A binder for this site on 2-oxo-4-hydroxy-4-carboxy-5-ureidoimidazoline decarboxylase from Amia calva had to cover exposed aliphatic and aromatic side chains while accommodating the arginines and carboxylates around them. Burying nonpolar surface is generally favorable, but taking water away from a charge is costly unless a partner replaces it. All structures and binding outcomes here were predictions from modeled interfaces, and none was measured.

Target sequence: MDMRQVNSLSYEEFVETFGNVVERCPVVAAAVWSGRPFANSHDLEASIGEFIDSLPVAGQEGIVRCHPDLAGRDLKRGALTAESRGEQTQAGLTLLDAGDAARMNRLNAQYKERFGFPFVICARMNNKEEILLRLAERLGNEPAQERQCAIEEVKKICQLRLQDIIQCPATHTKL

Starting minibinder, 79 residues: GPDDDPEDIKRKEEELQNNIERFPYFVAYFKKKGLDKKFAREFLGVSDDEAKDPKVIKLGFEKGMKILVRIAKKIIFNN

Modelled complex:
């Protein structure tokens, strides 16, 4: 989809098209639709970031809570959104050995107990070893710091999902 | 069975409720940005003068909310 098509979408079409760029949070797409016209994908991404940053703590935690566990039950059952399934598969989370899978499950449970939301990392930017390392490290963060880390990872996921939907302008044909 | 597990249904209902609870933030954000009239005008297809009416703006947000809830249900319960 090019930016002319993006800028011509109705509210319903726009929310359906971009409803999962922030995982299971279509309200984000609803909130930025009136910011049309967007000059490019980066302009749309920035509008999404501005909306997320405008939310109080409870609103930001709600966004993070809509994300699935990494290497969890929904991956095993095939119950993820198409985007999340592709991202976790690319990171190698379907290929964890029994020891690493057990460690991931323990760390995920500890993380959720401490922070009240799932561990979120941009799986497309990390491999399974990096994900395990970052999960263990981030367990030690202060709660406000960890919320900010999670929101930054949500934004990285959003950036890459937008790139999957929106065509970047090709090199201009000179006439 | 596992697909209709009461705990999974409860979790999906909580995810939907989290989206609904963020809608007031969307309304507040639109008012802060001065976009509430633009939303009503473009979504309802009304004139600039009609979009100045608080009742028209409220109608726009109410209809926009219904569409949002329907889409959120599709994402959460169909995946």

Each round made substitutions in the working design, the best binder so far, and the contact partners named for a binder residue always belong to the target.

Round 1 tried Tyr29Phe in helix 1, where the tyrosine hydrogen-bonded to target Glu50 and lay against Phe51 and Ser54. With this substitution, predicted binding was comparable. Phenylalanine touched all three residues, suggesting that the hydroxyl was dispensable.

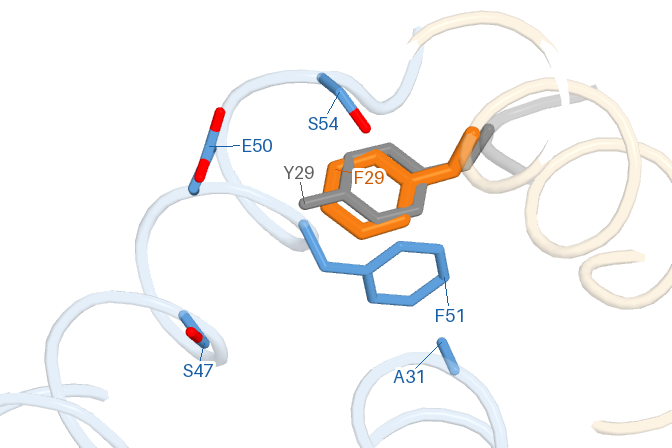
Tyr29Phe, with the old side chain gray, the new one orange, and target residues including Glu50, Phe51 and Ser54 blue. Here and below, any dashes link polar atoms that lie close in one sampled model; the description keeps to bonds found in a majority of the models.

Round 2 removed the same ring altogether with Tyr29Thr. The variant showed essentially no change in computed affinity. Threonine only grazed Ser54, so even the aromatic packing seemed optional.

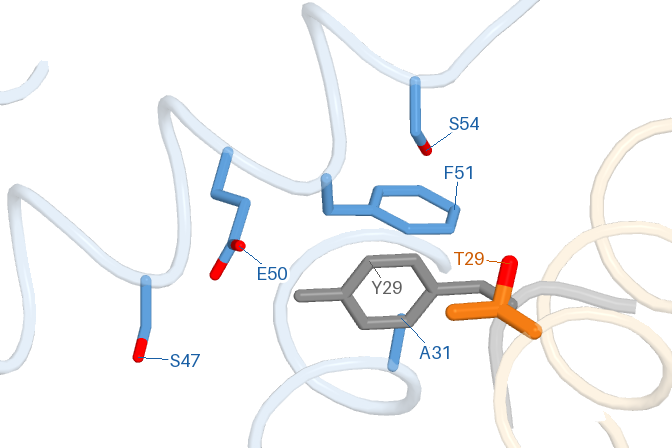
Tyr29Thr beside target Glu50, Phe51 and Ser54.

Round 3 replaced that tyrosine again, with Tyr29Ile. This variant was predicted to associate less readily than the working design. Isoleucine touched Phe51, while binder Tyr25 lost Leu55 and Pro56. Since threonine was tolerated, disturbed neighboring packing was a likelier cause than branching or loss of the ring.

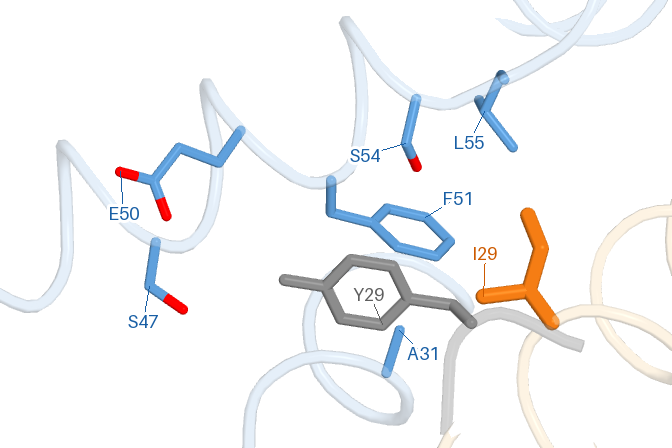
Tyr29Ile beside target Glu50, Phe51, Ser54 and Leu55.

Round 4 made Glu42Gln in helix 2, where glutamate rested on target Trp33 and formed a salt bridge with Arg36. Modeled affinity decreased. Glutamine kept Trp33 and hydrogen-bonded to Ser34 and Arg36, but neutral bonds apparently could not replace the charge pair.

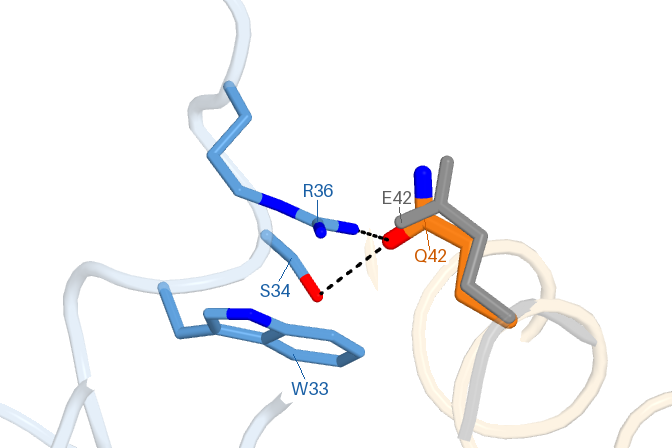
Glu42Gln with target Trp33, Ser34 and Arg36.

Round 5 introduced Ile67Trp in helix 4, where isoleucine sat against target Tyr11 and Glu12. Predicted binding suffered severely. No reliable bound arrangement emerged, so crowding by the much larger indole was only a plausible explanation.

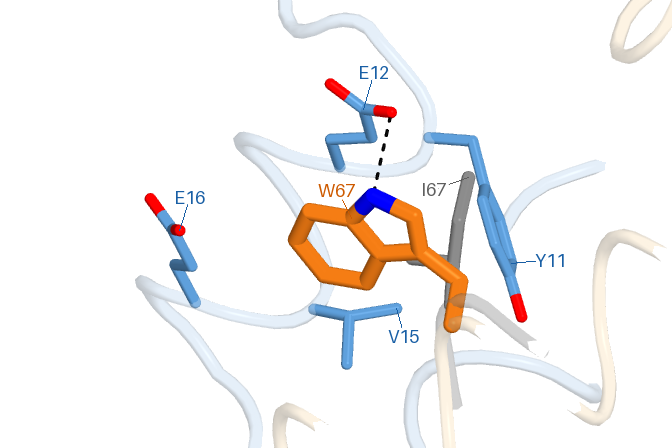
Ile67Trp with target Tyr11, Glu12, Val15 and Glu16.

Round 6 tested Arg22Met in helix 1, where arginine lay against target Val27 and Ile63 and hydrogen-bonded to the Gly62 backbone. The variant was predicted to bind better and became the working design. Methionine kept both nonpolar contacts, probably sparing the cost of burying a charge among hydrophobic side chains.

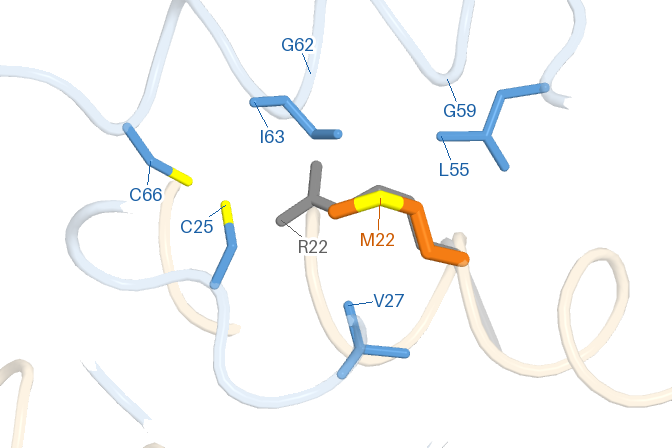
Arg22Met among target Val27, Leu55, Gly62 and Ile63.

Round 7 combined Glu42Asp/Phe43Leu/Ile71Val. In helix 2, Glu42 paired with target Arg36 and Phe43 touched Tyr11 and Trp33; in helix 4, Ile71 met Val15 and Glu16. With all three made, binding was expected to be comparable. Aspartate kept the salt bridge and valine both partners, while leucine lost Trp33, so the shorter side chains seemed adequate as a set.

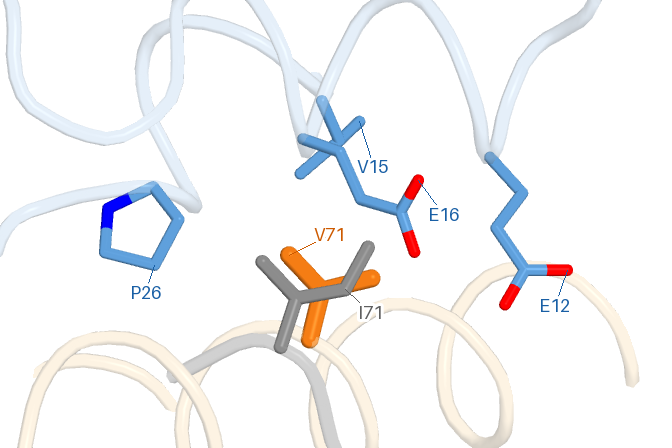
Ile71Val near target Val15, Glu16 and Pro26.

Round 8 made Asp8Gln/Glu42Asp/Lys74Arg. Asp8 in helix 1 bridged target Arg73 and Arg77 near Asp74, Glu42 paired with Arg36, and Lys74 in helix 4 had no steady partner. Computed affinity was about unchanged. Gln8 hydrogen-bonded to Asp74, Asp42 kept Arg36, and Arg74 paired with Glu16, so gains may have offset losses.

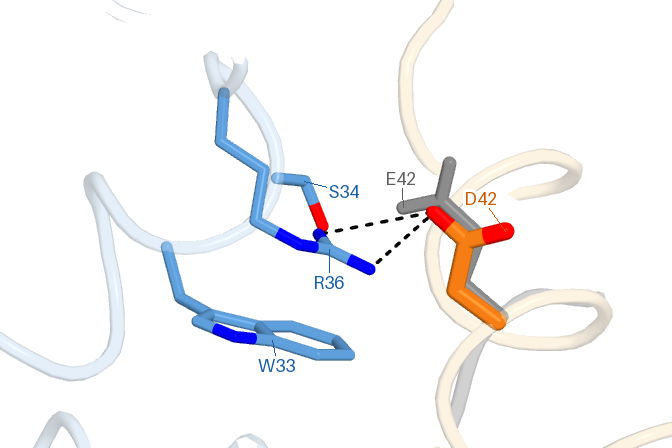
Glu42Asp with target Trp33, Ser34 and Arg36.

Round 9 tried Tyr25Glu/Tyr29Phe/Glu42Asp. Tyr25 in helix 1 covered target Leu55, Pro56 and Gly59, while Tyr29 engaged Glu50 and Glu42 engaged Arg36. The modeled variant associated about as readily as the working design. Glu25 still reached Leu55 and Pro56, and the other two kept their partners, which may explain the tolerance.

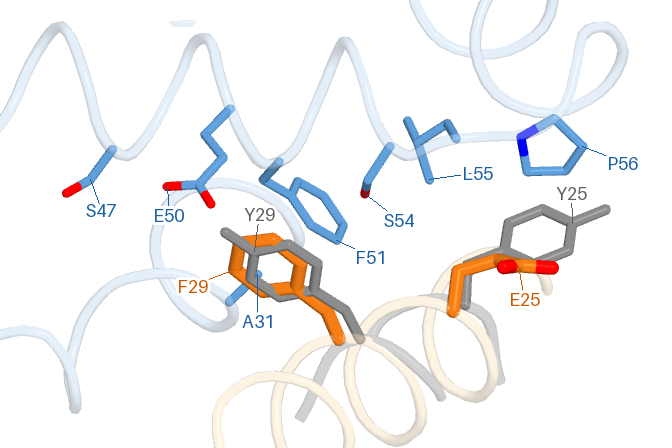
Tyr25Glu and Tyr29Phe along target Glu50, Phe51, Ser54, Leu55 and Pro56.

Round 10 placed Asp5Thr in the N-terminal loop, where aspartate formed a salt bridge with target Arg73. Predicted affinity increased slightly, and the substitution was carried forward. Threonine hardly reached Arg73, and the contacts did not explain the gain.

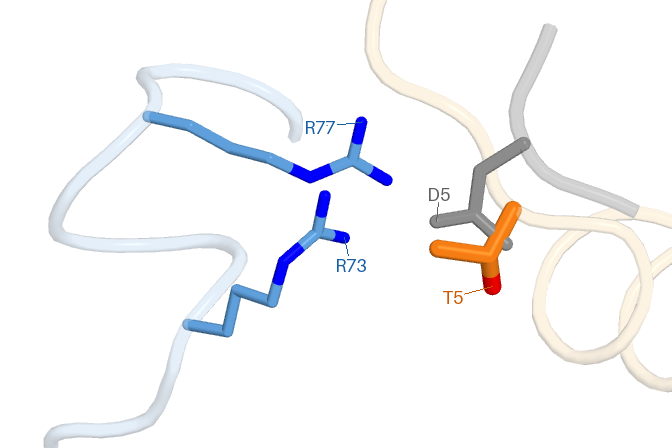
Asp5Thr near target Arg73 and Arg77.

Round 11 made Ile75Leu in helix 4, where isoleucine touched target Gly19, Arg24 and Pro26. Modeled binding was essentially unaffected. Leucine exchanged Gly19 for Asn20 and kept the others, suggesting that either isomer fitted.

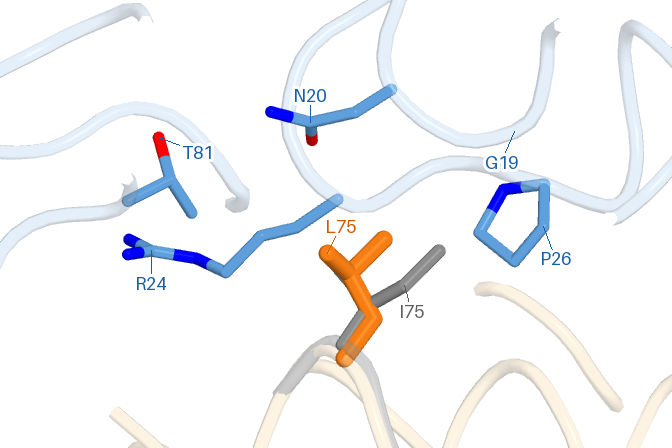
Ile75Leu against target Gly19, Asn20, Arg24 and Pro26.

Round 12 combined Tyr29Phe/Phe30Leu/Ile71Val. Tyr29 bonded to target Glu50, its helix 1 neighbor Phe30 covered Ala31 and Ser34, and Ile71 met Val15 and Glu16. The variant was predicted to bind slightly better and became the working design. Phe29 and Val71 kept their partners, while Leu30 retained only Ser34. The contacts offered no clear cause, and no single substitution could be credited.

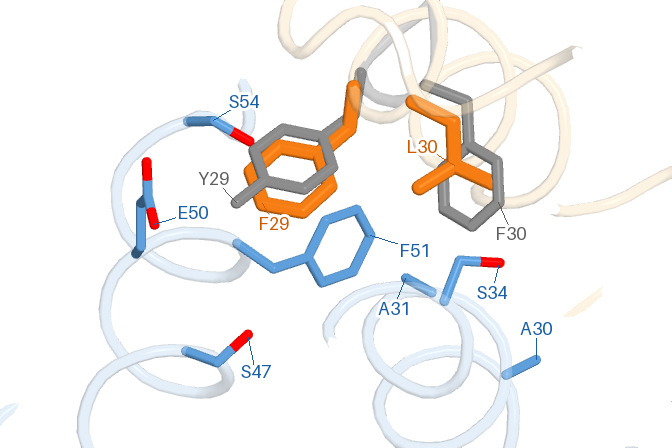
Tyr29Phe and Phe30Leu near target Ala31, Ser34, Glu50 and Phe51.

Round 13 tested Phe26Val in helix 1, where the ring lay on target Ala30, Ala31 and Phe51. With valine there, expected binding was comparable. It still touched Ala31 and Phe51, so a smaller hydrophobe apparently sufficed.

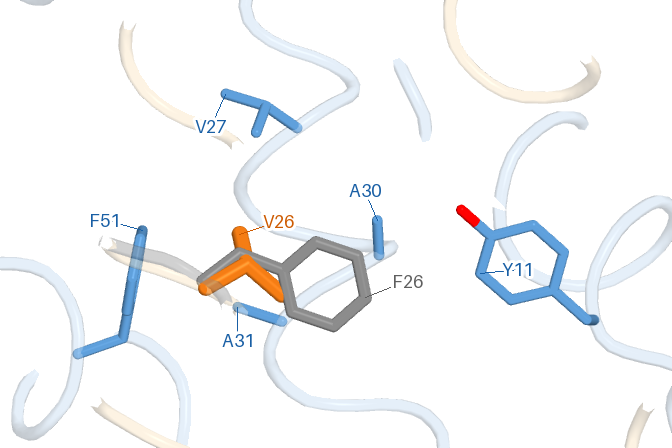
Phe26Val near target Ala30, Ala31 and Phe51.

Round 14 made Asn19Gln/Phe26Val/Glu42Asp. Asn19 in helix 1 hydrogen-bonded to the target backbone at Arg24 and Val27, Phe26 covered its nonpolar patch, and Glu42 paired with Arg36. Computed affinity showed no real change. Glutamine preserved both bonds, valine lost Ala30, and aspartate held the salt bridge, probably leaving the essentials intact.

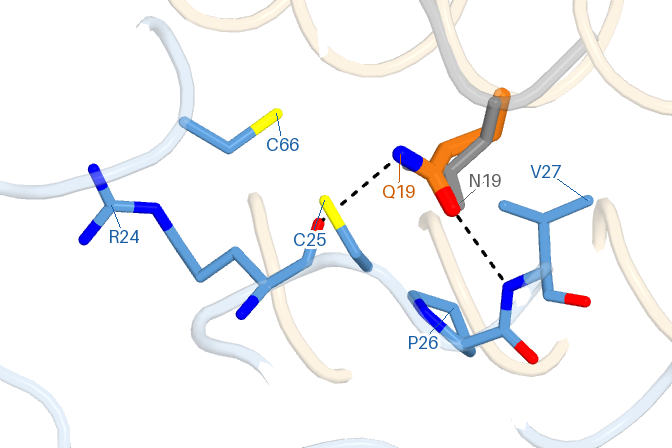
Asn19Gln beside target Arg24, Cys25, Pro26 and Val27.

Round 15 changed that backbone-binding asparagine alone, with Asn19Arg. The variant was predicted to associate about as readily as the working design. Arginine bonded to the backbone of Arg24 and Cys66, perhaps compensating for its closeness to the positive charge of Arg24.

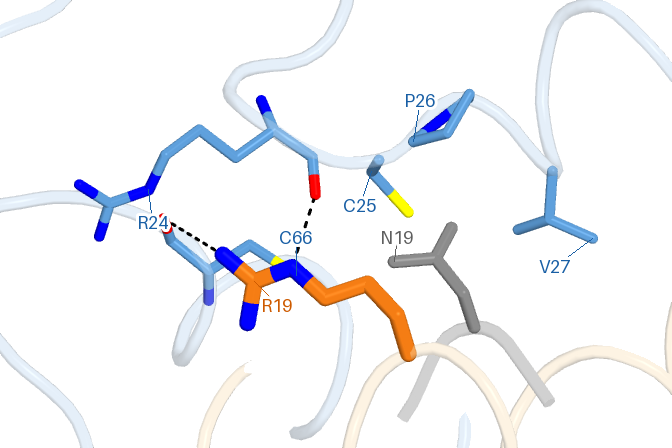
Asn19Arg beside target Arg24, Val27 and Cys66.

Round 16 tried Phe29Trp, enlarging the ring that touched target Glu50, Phe51 and Ser54. Modeled affinity was maintained. Tryptophan gave up Ser54 and added Ala31 and Val32, again suggesting that the extent of contact here mattered little.

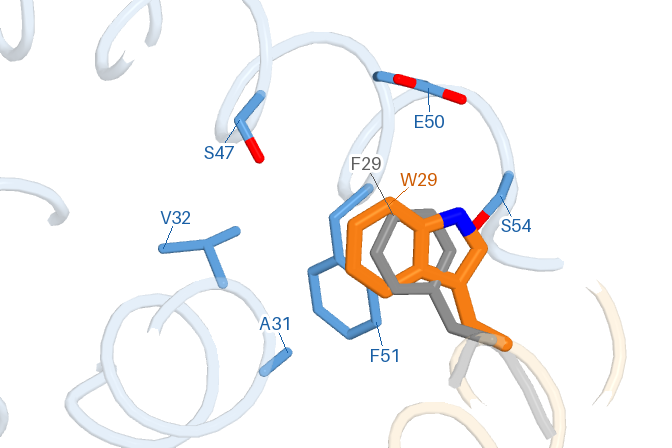
Phe29Trp among target Ala31, Val32, Glu50 and Phe51.

Round 17 made Asp4Tyr/Thr5Glu/Asp8Glu near the N-terminus, where Asp4 paired with target Arg77, Thr5 brushed Arg73, and Asp8 bridged both. Predicted binding was essentially unaffected. Tyr4 found no steady partner, Glu5 bridged both arginines, and Glu8 kept Arg77, so the charge pairing seemed merely redistributed.

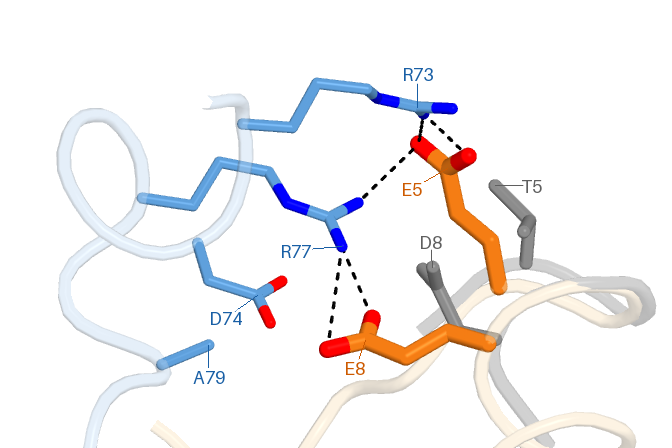
Thr5Glu and Asp8Glu near target Arg73, Asp74 and Arg77.

The best design overall came from round 12 and carried Asp5Thr/Arg22Met/Tyr29Phe/Phe30Leu/Ile71Val. It had a confidently modeled interface and was predicted to bind far better than the start.

Final sequence: GPDDTPEDIKRKEEELQNNIEMFPYFVAFLKKKGLDKKFAREFLGVSDDEAKDPKVIKLGFEKGMKILVRVAKKIIFNN

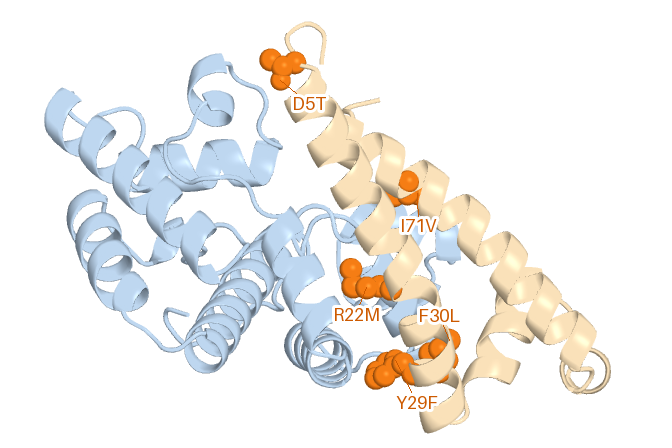
The final complex, with the target pale blue, the binder pale orange, and side chains that differ from the start as orange spheres.

The predictions favored a nonpolar center, most clearly methionine in place of arginine at binder position 22, against target Val27, Leu55 and Ile63. Binder positions 26 and 30 accepted smaller hydrophobes, and position 29 took threonine or any of the aromatics tried. Binder Phe39 and Phe43 covered target Tyr11 and Trp33, while aliphatic residues at 67, 68, 71 and 75 formed the contact face of helix 4. Of these, positions 39 and 68 were never varied.

Around that center, the models favored an acid at binder position 42 facing target Arg36, and accepted several hydrogen-bond donors at 19 for the exposed target backbone. The N-terminal acids facing target Arg73 and Arg77 could be rearranged. The choices to avoid, as predicted, were arginine at 22, isoleucine at 29, neutral glutamine at 42 and, above all, bulky tryptophan at 67.